# Mutations in a nanobody designed against a RelE/ParE family toxin

Target, a type II toxin-antitoxin system RelE/ParE family toxin from an unclassified Roseomonas: MRLVWSAEARQLLSEIRLFIAQDNPSAARATVAAIRATAELLLEYPEAGRAEAELGSRRLPVPRTPYRLHSEVRQDRIVILTVWHGARQWPPASS

Starting nanobody, numbered sequentially like the target: EVQLVESGGGLVQAGGSLRLSCVASGIIVSTSQIAWYRQPPGNERDWVATIFGGITVYADSVKGRFTVSRDNAKNTLYLQMNSLEPEDTATYYCWDRSAAIWGQGTLVTVSS

Here is the predicted structure of the unmutated complex.
Amino acid sequence: MRLVWSAEARQLLSEIRLFIAQDNPSAARATVAAIRATAELLLEYPEAGRAEAELGSRRLPVPRTPYRLHSEVRQDRIVILTVWHGARQWPPASS
Amino acid sequence: EVQLVESGGGLVQAGGSLRLSCVASGIIVSTSQIAWYRQPPGNERDWVATIFGGITVYADSVKGRFTVSRDNAKNTLYLQMNSLEPEDTATYYCWDRSAAIWGQGTLVTVSS
């Protein structure tokens, strides 16, 4: 079983790092490390996270960050399709 | 219900420009993670660009030529395509990550 990052996921990971590093380089490194570590859990636990019924993919929150991984399980690989910023989209801040 | 509707496709000469629109309902574009994809005839769907949280990322093949933008008042995402090449010929789709929803697509044909 191999872990594969899509082109979108690789580019997003790079840009997330740069975005955070503008204000806090240490937090940027910690966030990237958490995202990578969470993706690696899928090698041991391919069914982790919540199934996306319509697409046959899964989403898995990255602990202690606002990010989630969107992934697919294939016969010989797990594909990280994207890094998703779930907390900003739903639910909206209570008003 | 979430709906995405692409428009603005058409026939354009190589070197030309087009602006595609993705009008959203049921989600708020300004707070969503939305991507543009394209599917060339007879090929798989390829990632083009993604916008989220003030970050915009592009596939290497379109960097410097394509620009993503939003109009929050119209709840619309745009893809400005400049310096078009025949290899950009494809059906273009927008995709909302949180709702896992594709639009219906808009065809772009670039002639040499």

All structures and binding effects described here were computed, not measured.

## Candidate 1: T31→G/Q33→H/A100→S

In CDR1, T31 grazed target R88, while Q33 hydrogen-bonded to target T82 and the backbone of V83 and H85 and lay against W84. In CDR3, A100 touched target L55. The mutations were predicted to harm binding, and the starting design remained the parent. No reliable pose emerged, although a rigid histidine might struggle to reproduce glutamine's hydrogen bonds.

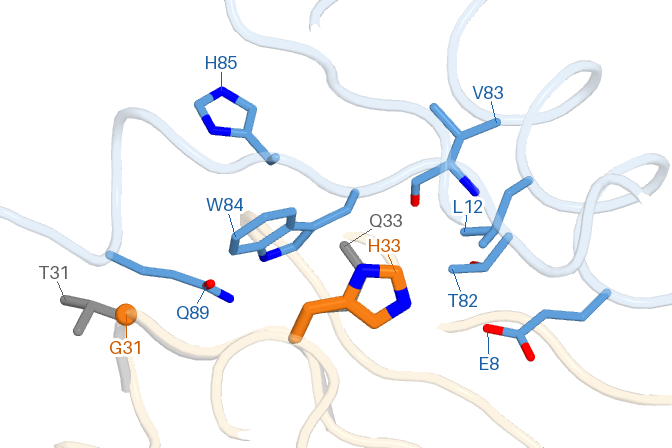
Q33→H and T31→G overlaid on the parent's pose near target T82, V83, W84 and H85, with old side chains gray, new ones orange and target residues blue. In every panel, a dashed line is a polar contact in that particular model; some don't hold up in repeat predictions, and the text doesn't count them.

## Candidate 2: G54→P/S98→T

G54 in CDR2 had no steady contact, and S98 in CDR3 rested on target W84. This candidate was predicted to bind better and became the parent. P54 met target F19, W90 and P91, while T98 only brushed R59 and W84. Proline plausibly supplied a nonpolar surface for those rings, though its effect was not isolated.

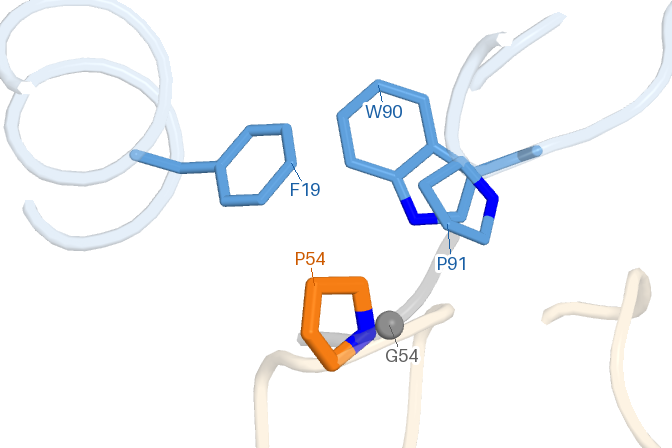
G54→P beside target F19, W90 and P91.

## Candidate 3: A59→I/A100→R

A59 in CDR2 made no lasting contact, and A100 now skimmed target E52. The predicted effect on binding was strongly unfavorable, and the parent was kept. Without a dependable pose, neither larger side chain could be singled out.

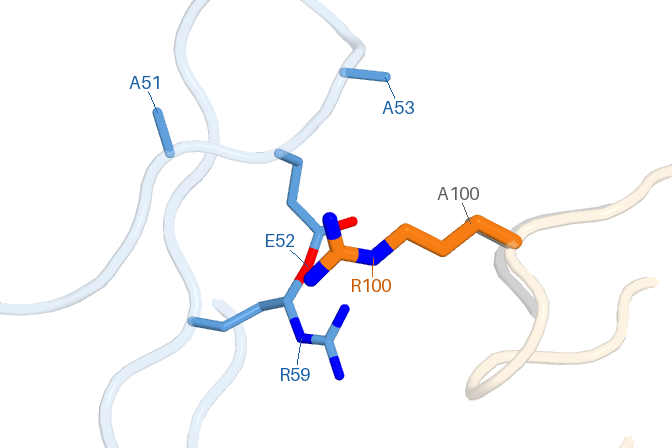
A100→R overlaid on the parent's pose near target E52 and R59.

## Candidate 4: F52→M/T98→L

F52 in CDR2 sat among target L12, W84, H85 and W90, and T98 lay at the edge of R59 and W84. The pair was computed to be very harmful to binding and was dropped. The complex could not be modelled confidently, leaving the cause open.

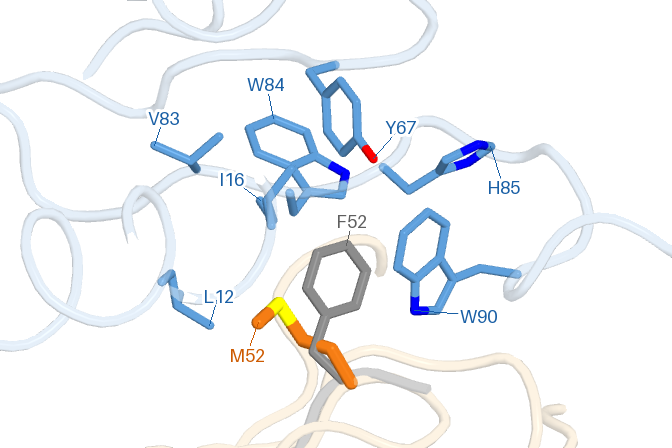
F52→M overlaid on the parent's pose among target L12, W84, H85 and W90.

## Candidate 5: F52→M/R97→H/A100→R

F52 occupied that same pocket. R97 in CDR3 hydrogen-bonded to target H70 and leaned on T82 and W84, while A100 grazed E52. The nanobody was predicted to hold the target better and became the parent.

M52 kept the pocket contacts and added target I16, H97 touched T82, and R100 formed a salt bridge with target E54. Flexible packing and charge pairing may both have helped. However, M52 and R100 had each appeared in a rejected candidate, so their value seemed to depend on the accompanying mutations.

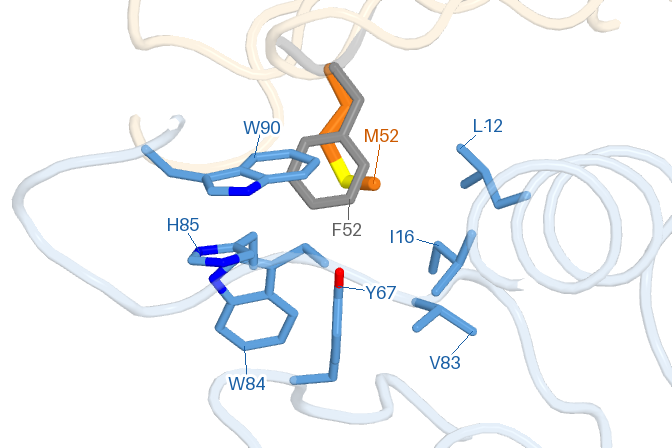
F52→M with target L12, I16, W84, H85 and W90.

## Candidate 6: T31→S/M52→W/I55→L

T31 had no steady partner, M52 filled the pocket, and I55 in CDR2 covered target E15, I16, F19 and W90. The predicted effect was a large loss of binding, so the parent stayed. S31 reached target Q89 and W52 hydrogen-bonded to the W90 backbone, but W52 lost L12 and L55 lost I16. Poorer packing against the target helix may have outweighed the gains.

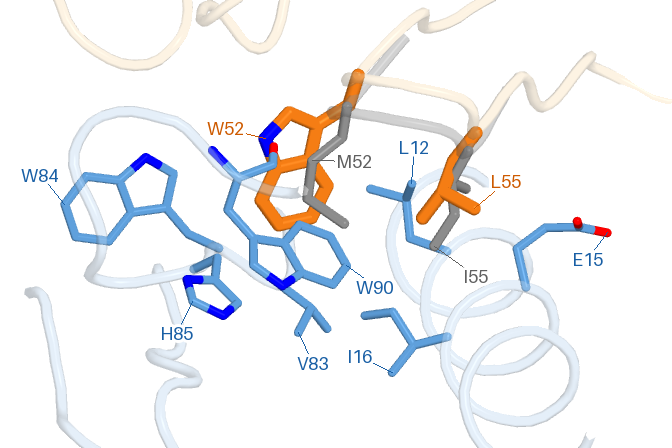
M52→W and I55→L near target L12, E15, I16 and W90.

## Candidate 7: I34→M/P54→G/I55→L

I34 in CDR1 made no regular contact, whereas P54 and I55 shared target F19 and W90. These mutations were predicted to be very detrimental and were discarded. No trustworthy pose was found, though glycine would remove proline's nonpolar ring and loosen the loop.

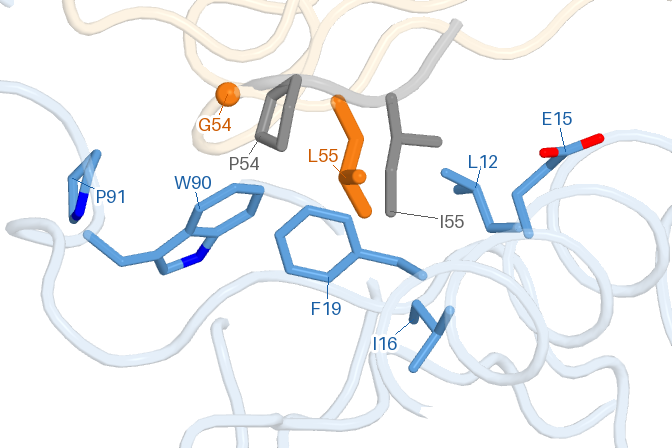
I55→L and P54→G near target I16, F19, W90 and P91.

## Candidate 8: M52→L/Y58→G

M52 spanned the pocket from target L12 to W90, and its CDR2 neighbor Y58 brushed Q11. The candidate was expected to bind less well than the parent, which was retained. The G58 backbone hydrogen-bonded to target Q11, but L52 kept only H85 and W90. Branched leucine apparently lacked methionine's reach.

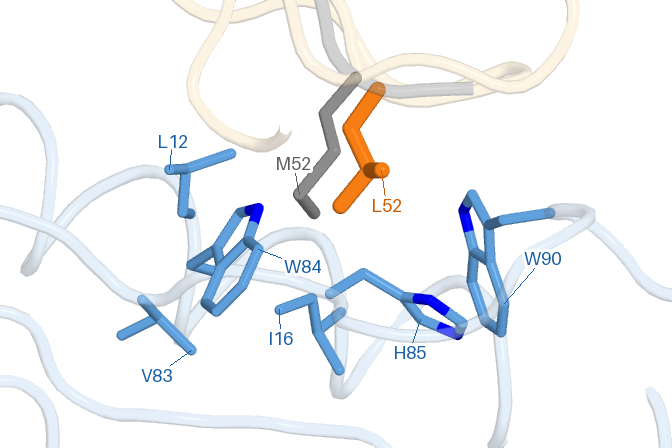
M52→L among target L12, I16, W84, H85 and W90.

## Candidate 9: I55→K/Y58→N

I55 lay across target E15, I16, F19 and W90, while Y58 skimmed Q11. The computed effect on binding was markedly unfavorable, and the parent stood. The nanobody adopted a different pose, with K55 touching target F19 and forming a salt bridge to D23, and N58 making no steady contact. A charge probably suited the original, largely nonpolar patch poorly.

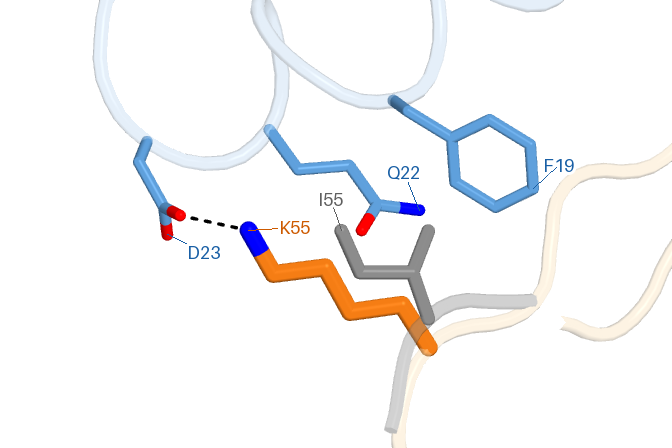
I55→K near target F19, Q22 and D23, with the parent overlaid on the new pose.

## Candidate 10: P54→Y/Y58→R

P54 rested on target F19 and W90, and Y58 lightly touched Q11. The pair was predicted to weaken binding and was not kept. Y54 met target F19 and P91 but not W90. The R58 backbone bonded to target Q11, while framework K63 lost its bond there. Tyrosine may have fitted between the target's rings less neatly than proline.

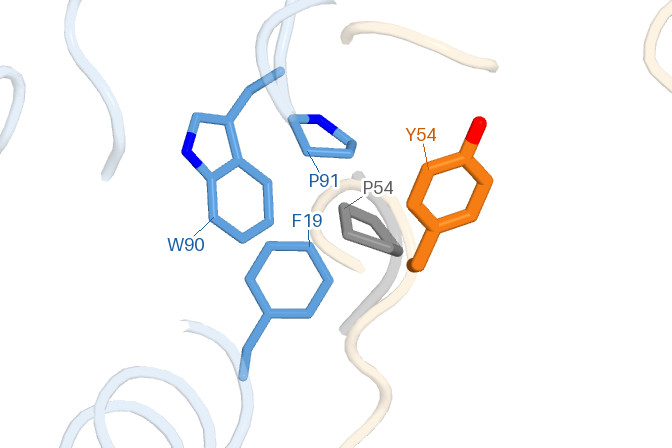
P54→Y beside target F19, W90 and P91.

## Candidate 11: M52→W/T98→L

M52 reached both the helix and strand sides of its pocket, while T98 had no stable contact. This nanobody was predicted to bind far worse, leaving the parent in place. L98 met target W84 and W52 gained Y67, but W52 again lost L12, and binder V57 left target E15. The bulky indole probably disturbed the fit of CDR2 along the helix.

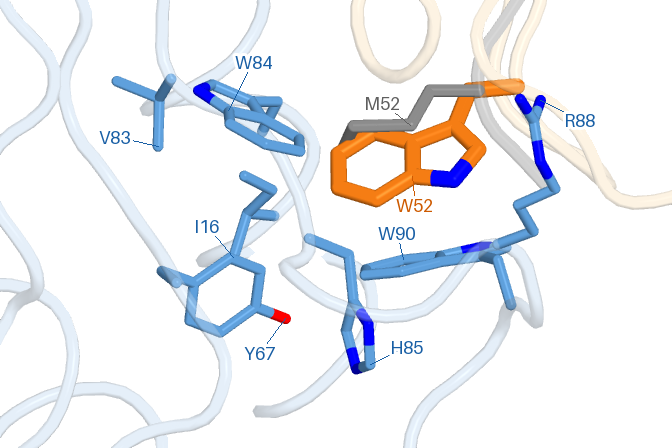
M52→W among target I16, Y67, W84, H85 and W90.

## Candidate 12: T31→E/I34→L/T98→L

None of the original residues here held a steady contact with the target. The predicted effect on binding was favorable, and this candidate became the parent. E31 formed a salt bridge with target R88. L98 lay against target W84 and hydrogen-bonded through its backbone to R59, while L34 remained out of contact. The charge pair and nonpolar cover were plausible contributors, although L98 had also featured in rejected candidates and was no guarantee of improvement.

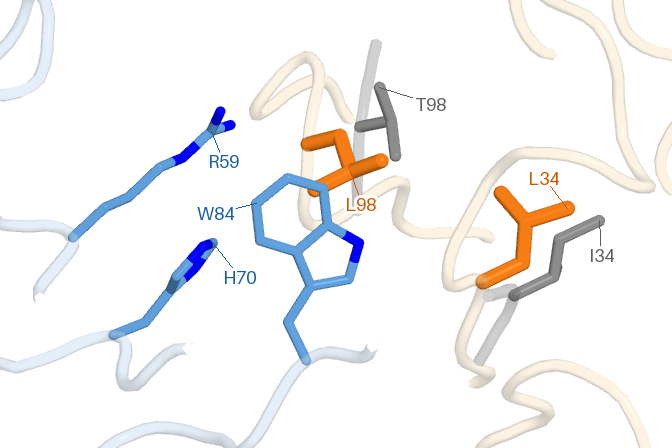
T98→L and I34→L, shown with target R59, H70 and W84.

## Candidate 13: A35→H/L98→H

A35 in CDR1 grazed target E8, and L98 engaged R59 and W84. The mutations were predicted to do considerable harm and were rejected. H35 hydrogen-bonded to target E8, and H98 to W84 and R88, but binder M52 and P54 both lost target W90. The polar gains seemingly came at the expense of CDR2 packing.

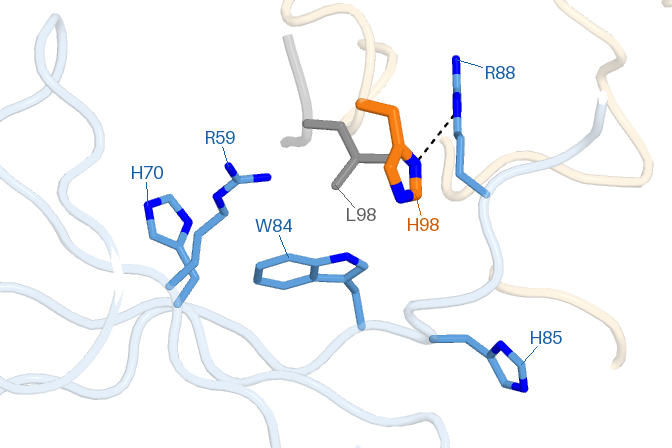
L98→H near target R59, W84 and R88.

## Candidate 14: P54→G/H97→Y/R100→A

P54 contacted target F19, W90 and P91, H97 hydrogen-bonded to E8 and touched T82, and R100 paired with E54. Modelled binding was far weaker than the parent's, and nothing was carried forward. Y97 kept its predecessor's contacts and added target R59 and W84, but G54 merely brushed P91 and A100 lost the salt bridge. Those losses probably outweighed what tyrosine added.

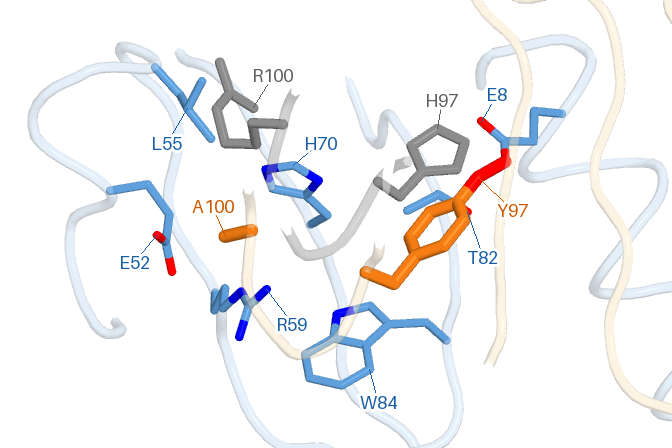
H97→Y and R100→A near target E8, E52, R59, T82 and W84.

## Candidate 15: E31→S/M52→I/R100→K

E31 and R100 formed salt bridges with target R88 and E54, respectively, and M52 filled the pocket. The predicted effect was severely unfavorable, so the parent remained. No credible pose emerged. Removing a charge and placing a branched residue in the pocket were both possible causes.

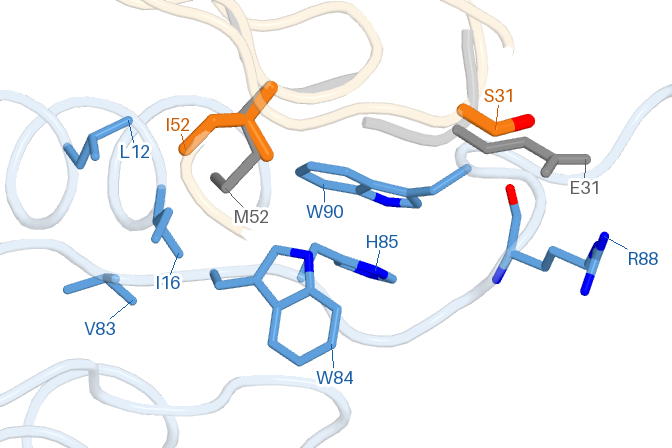
M52→I and E31→S overlaid on the parent's pose near target L12, W84, R88 and W90.

## Candidate 16: E31→T/M52→W/L98→I

E31 paired with target R88, M52 reached L12 within the pocket, and L98 engaged R59 and W84. The combination was computed to damage binding greatly and was set aside. T31 traded the salt bridge for a bond to the R88 backbone, I98 lost target R59, and W52 once more missed L12. Binder P54 and I55 also lost target W90, suggesting that tryptophan crowded the loop.

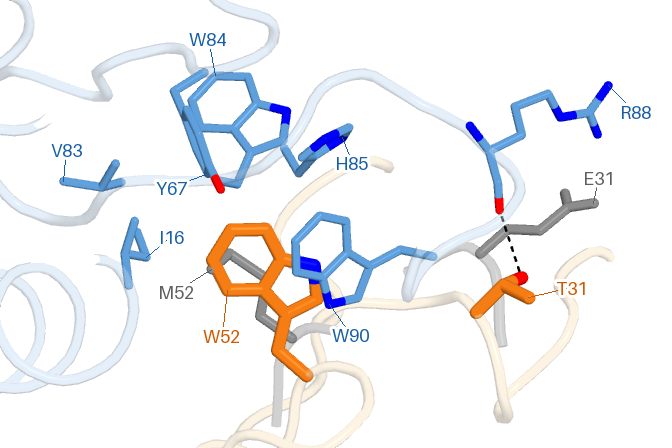
M52→W and E31→T near target I16, Y67, W84, R88 and W90.

## Candidate 17: Y58→F/H97→D

Y58 skimmed target Q11, while H97 bonded to E8 and touched T82. The candidate was expected to bind much less well, and the parent was kept. F58 still brushed target Q11, but D97 bonded to H70 instead, the pose shifted, and binder M52, P54 and I55 all lost target W90. Repulsion between aspartate and target E8 was a likely reason.

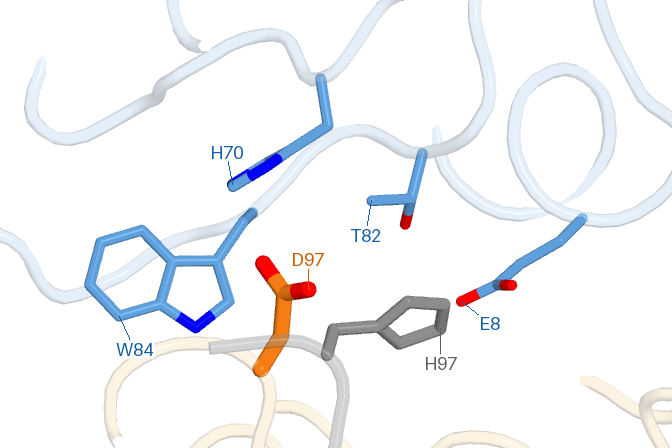
H97→D near target E8, H70 and T82.

## Candidate 18: T50→N/T56→R

In CDR2, T50 lay against target E8 and hydrogen-bonded to it, while T56 grazed E15. The predicted effect was unfavorable, and the parent stayed. N50 and R56 made essentially the same contacts as before, so the interface offered no clear explanation.

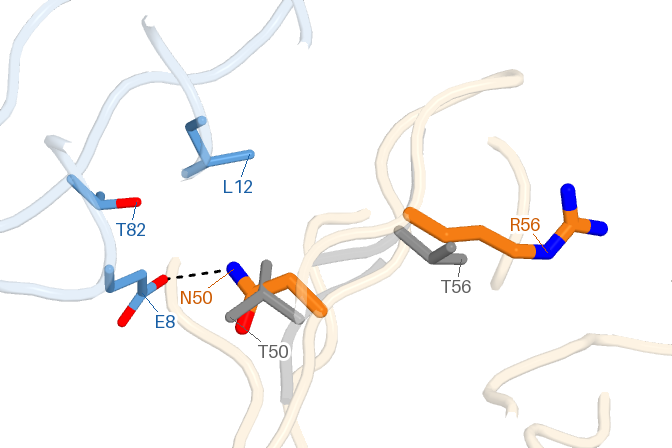
T50→N and T56→R, shown with target E8, L12 and T82.

## Candidate 19: Q33→M/M52→A/P54→V

Q33 hydrogen-bonded to target T82 and the V83 backbone, M52 filled the pocket, and P54 met F19, W90 and P91. The mutations were predicted to be highly detrimental and were not adopted. M33 touched target L12 and W84 without those hydrogen bonds, A52 lost steady contact, and V54 kept only F19. Polar anchoring and nonpolar packing had apparently been weakened together.

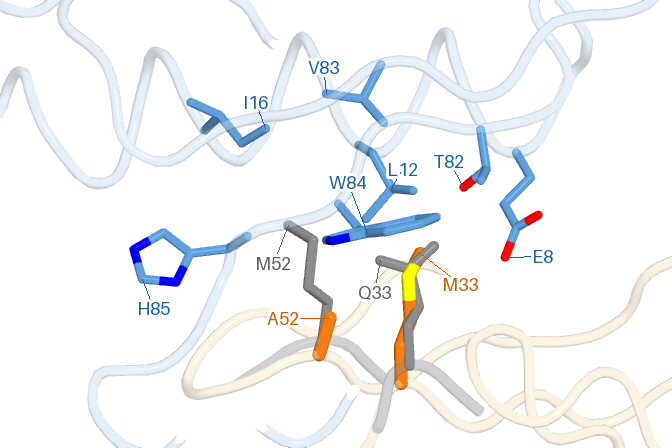
Q33→M and M52→A near target L12, T82, V83 and W84.

## The resulting nanobody

Candidate 12 was the best overall, carrying T31→E/I34→L/F52→M/G54→P/R97→H/S98→L/A100→R relative to the start. It was predicted to bind far better than the starting design, with moderate confidence in the modelled interface.

Final sequence: EVQLVESGGGLVQAGGSLRLSCVASGIIVSESQLAWYRQPPGNERDWVATIMGPITVYADSVKGRFTVSRDNAKNTLYLQMNSLEPEDTATYYCWDHLARIWGQGTLVTVSS

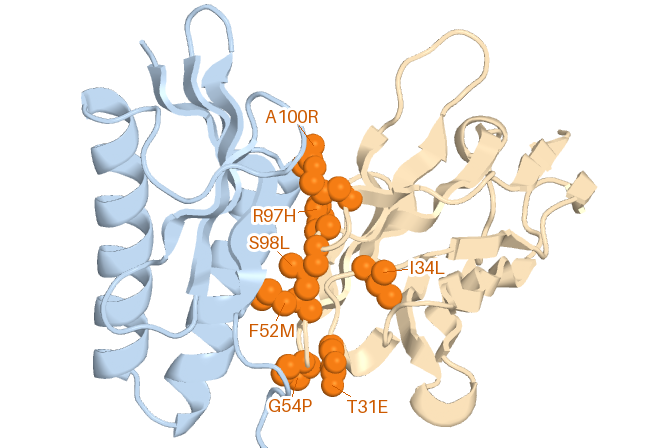
The final complex, with the target pale blue, the nanobody pale orange and side chains that differ from the start as orange spheres.

## What the target asked of a binder

Because mutations always came in groups, preferences at single positions remained inferences. The predictions favored a nonpolar CDR2 surface: flexible methionine at 52 reaching target L12, I16, W84, H85 and W90, compact proline at 54 against F19, W90 and P91, and isoleucine at 55 along the helix. Binder W47 and V57 covered more of that helix, and L98 rested on target W84.

Around this core, the predictions favored matched polar partners. Binder Q33 bonded to the target strand at T82 and V83, binder T50 and H97 to target E8, and binder K63 to target Q11. An acid at 31 faced target R88, and an arginine at 100 faced target E54.

The models argued against tryptophan, branched aliphatic residues or alanine at binder position 52, replacing proline at 54, lysine at 55, and an acid at 97 near target E8. New hydrogen bonds or salt bridges did not rescue predicted binding when CDR2 lost its packing against target L12 or W90.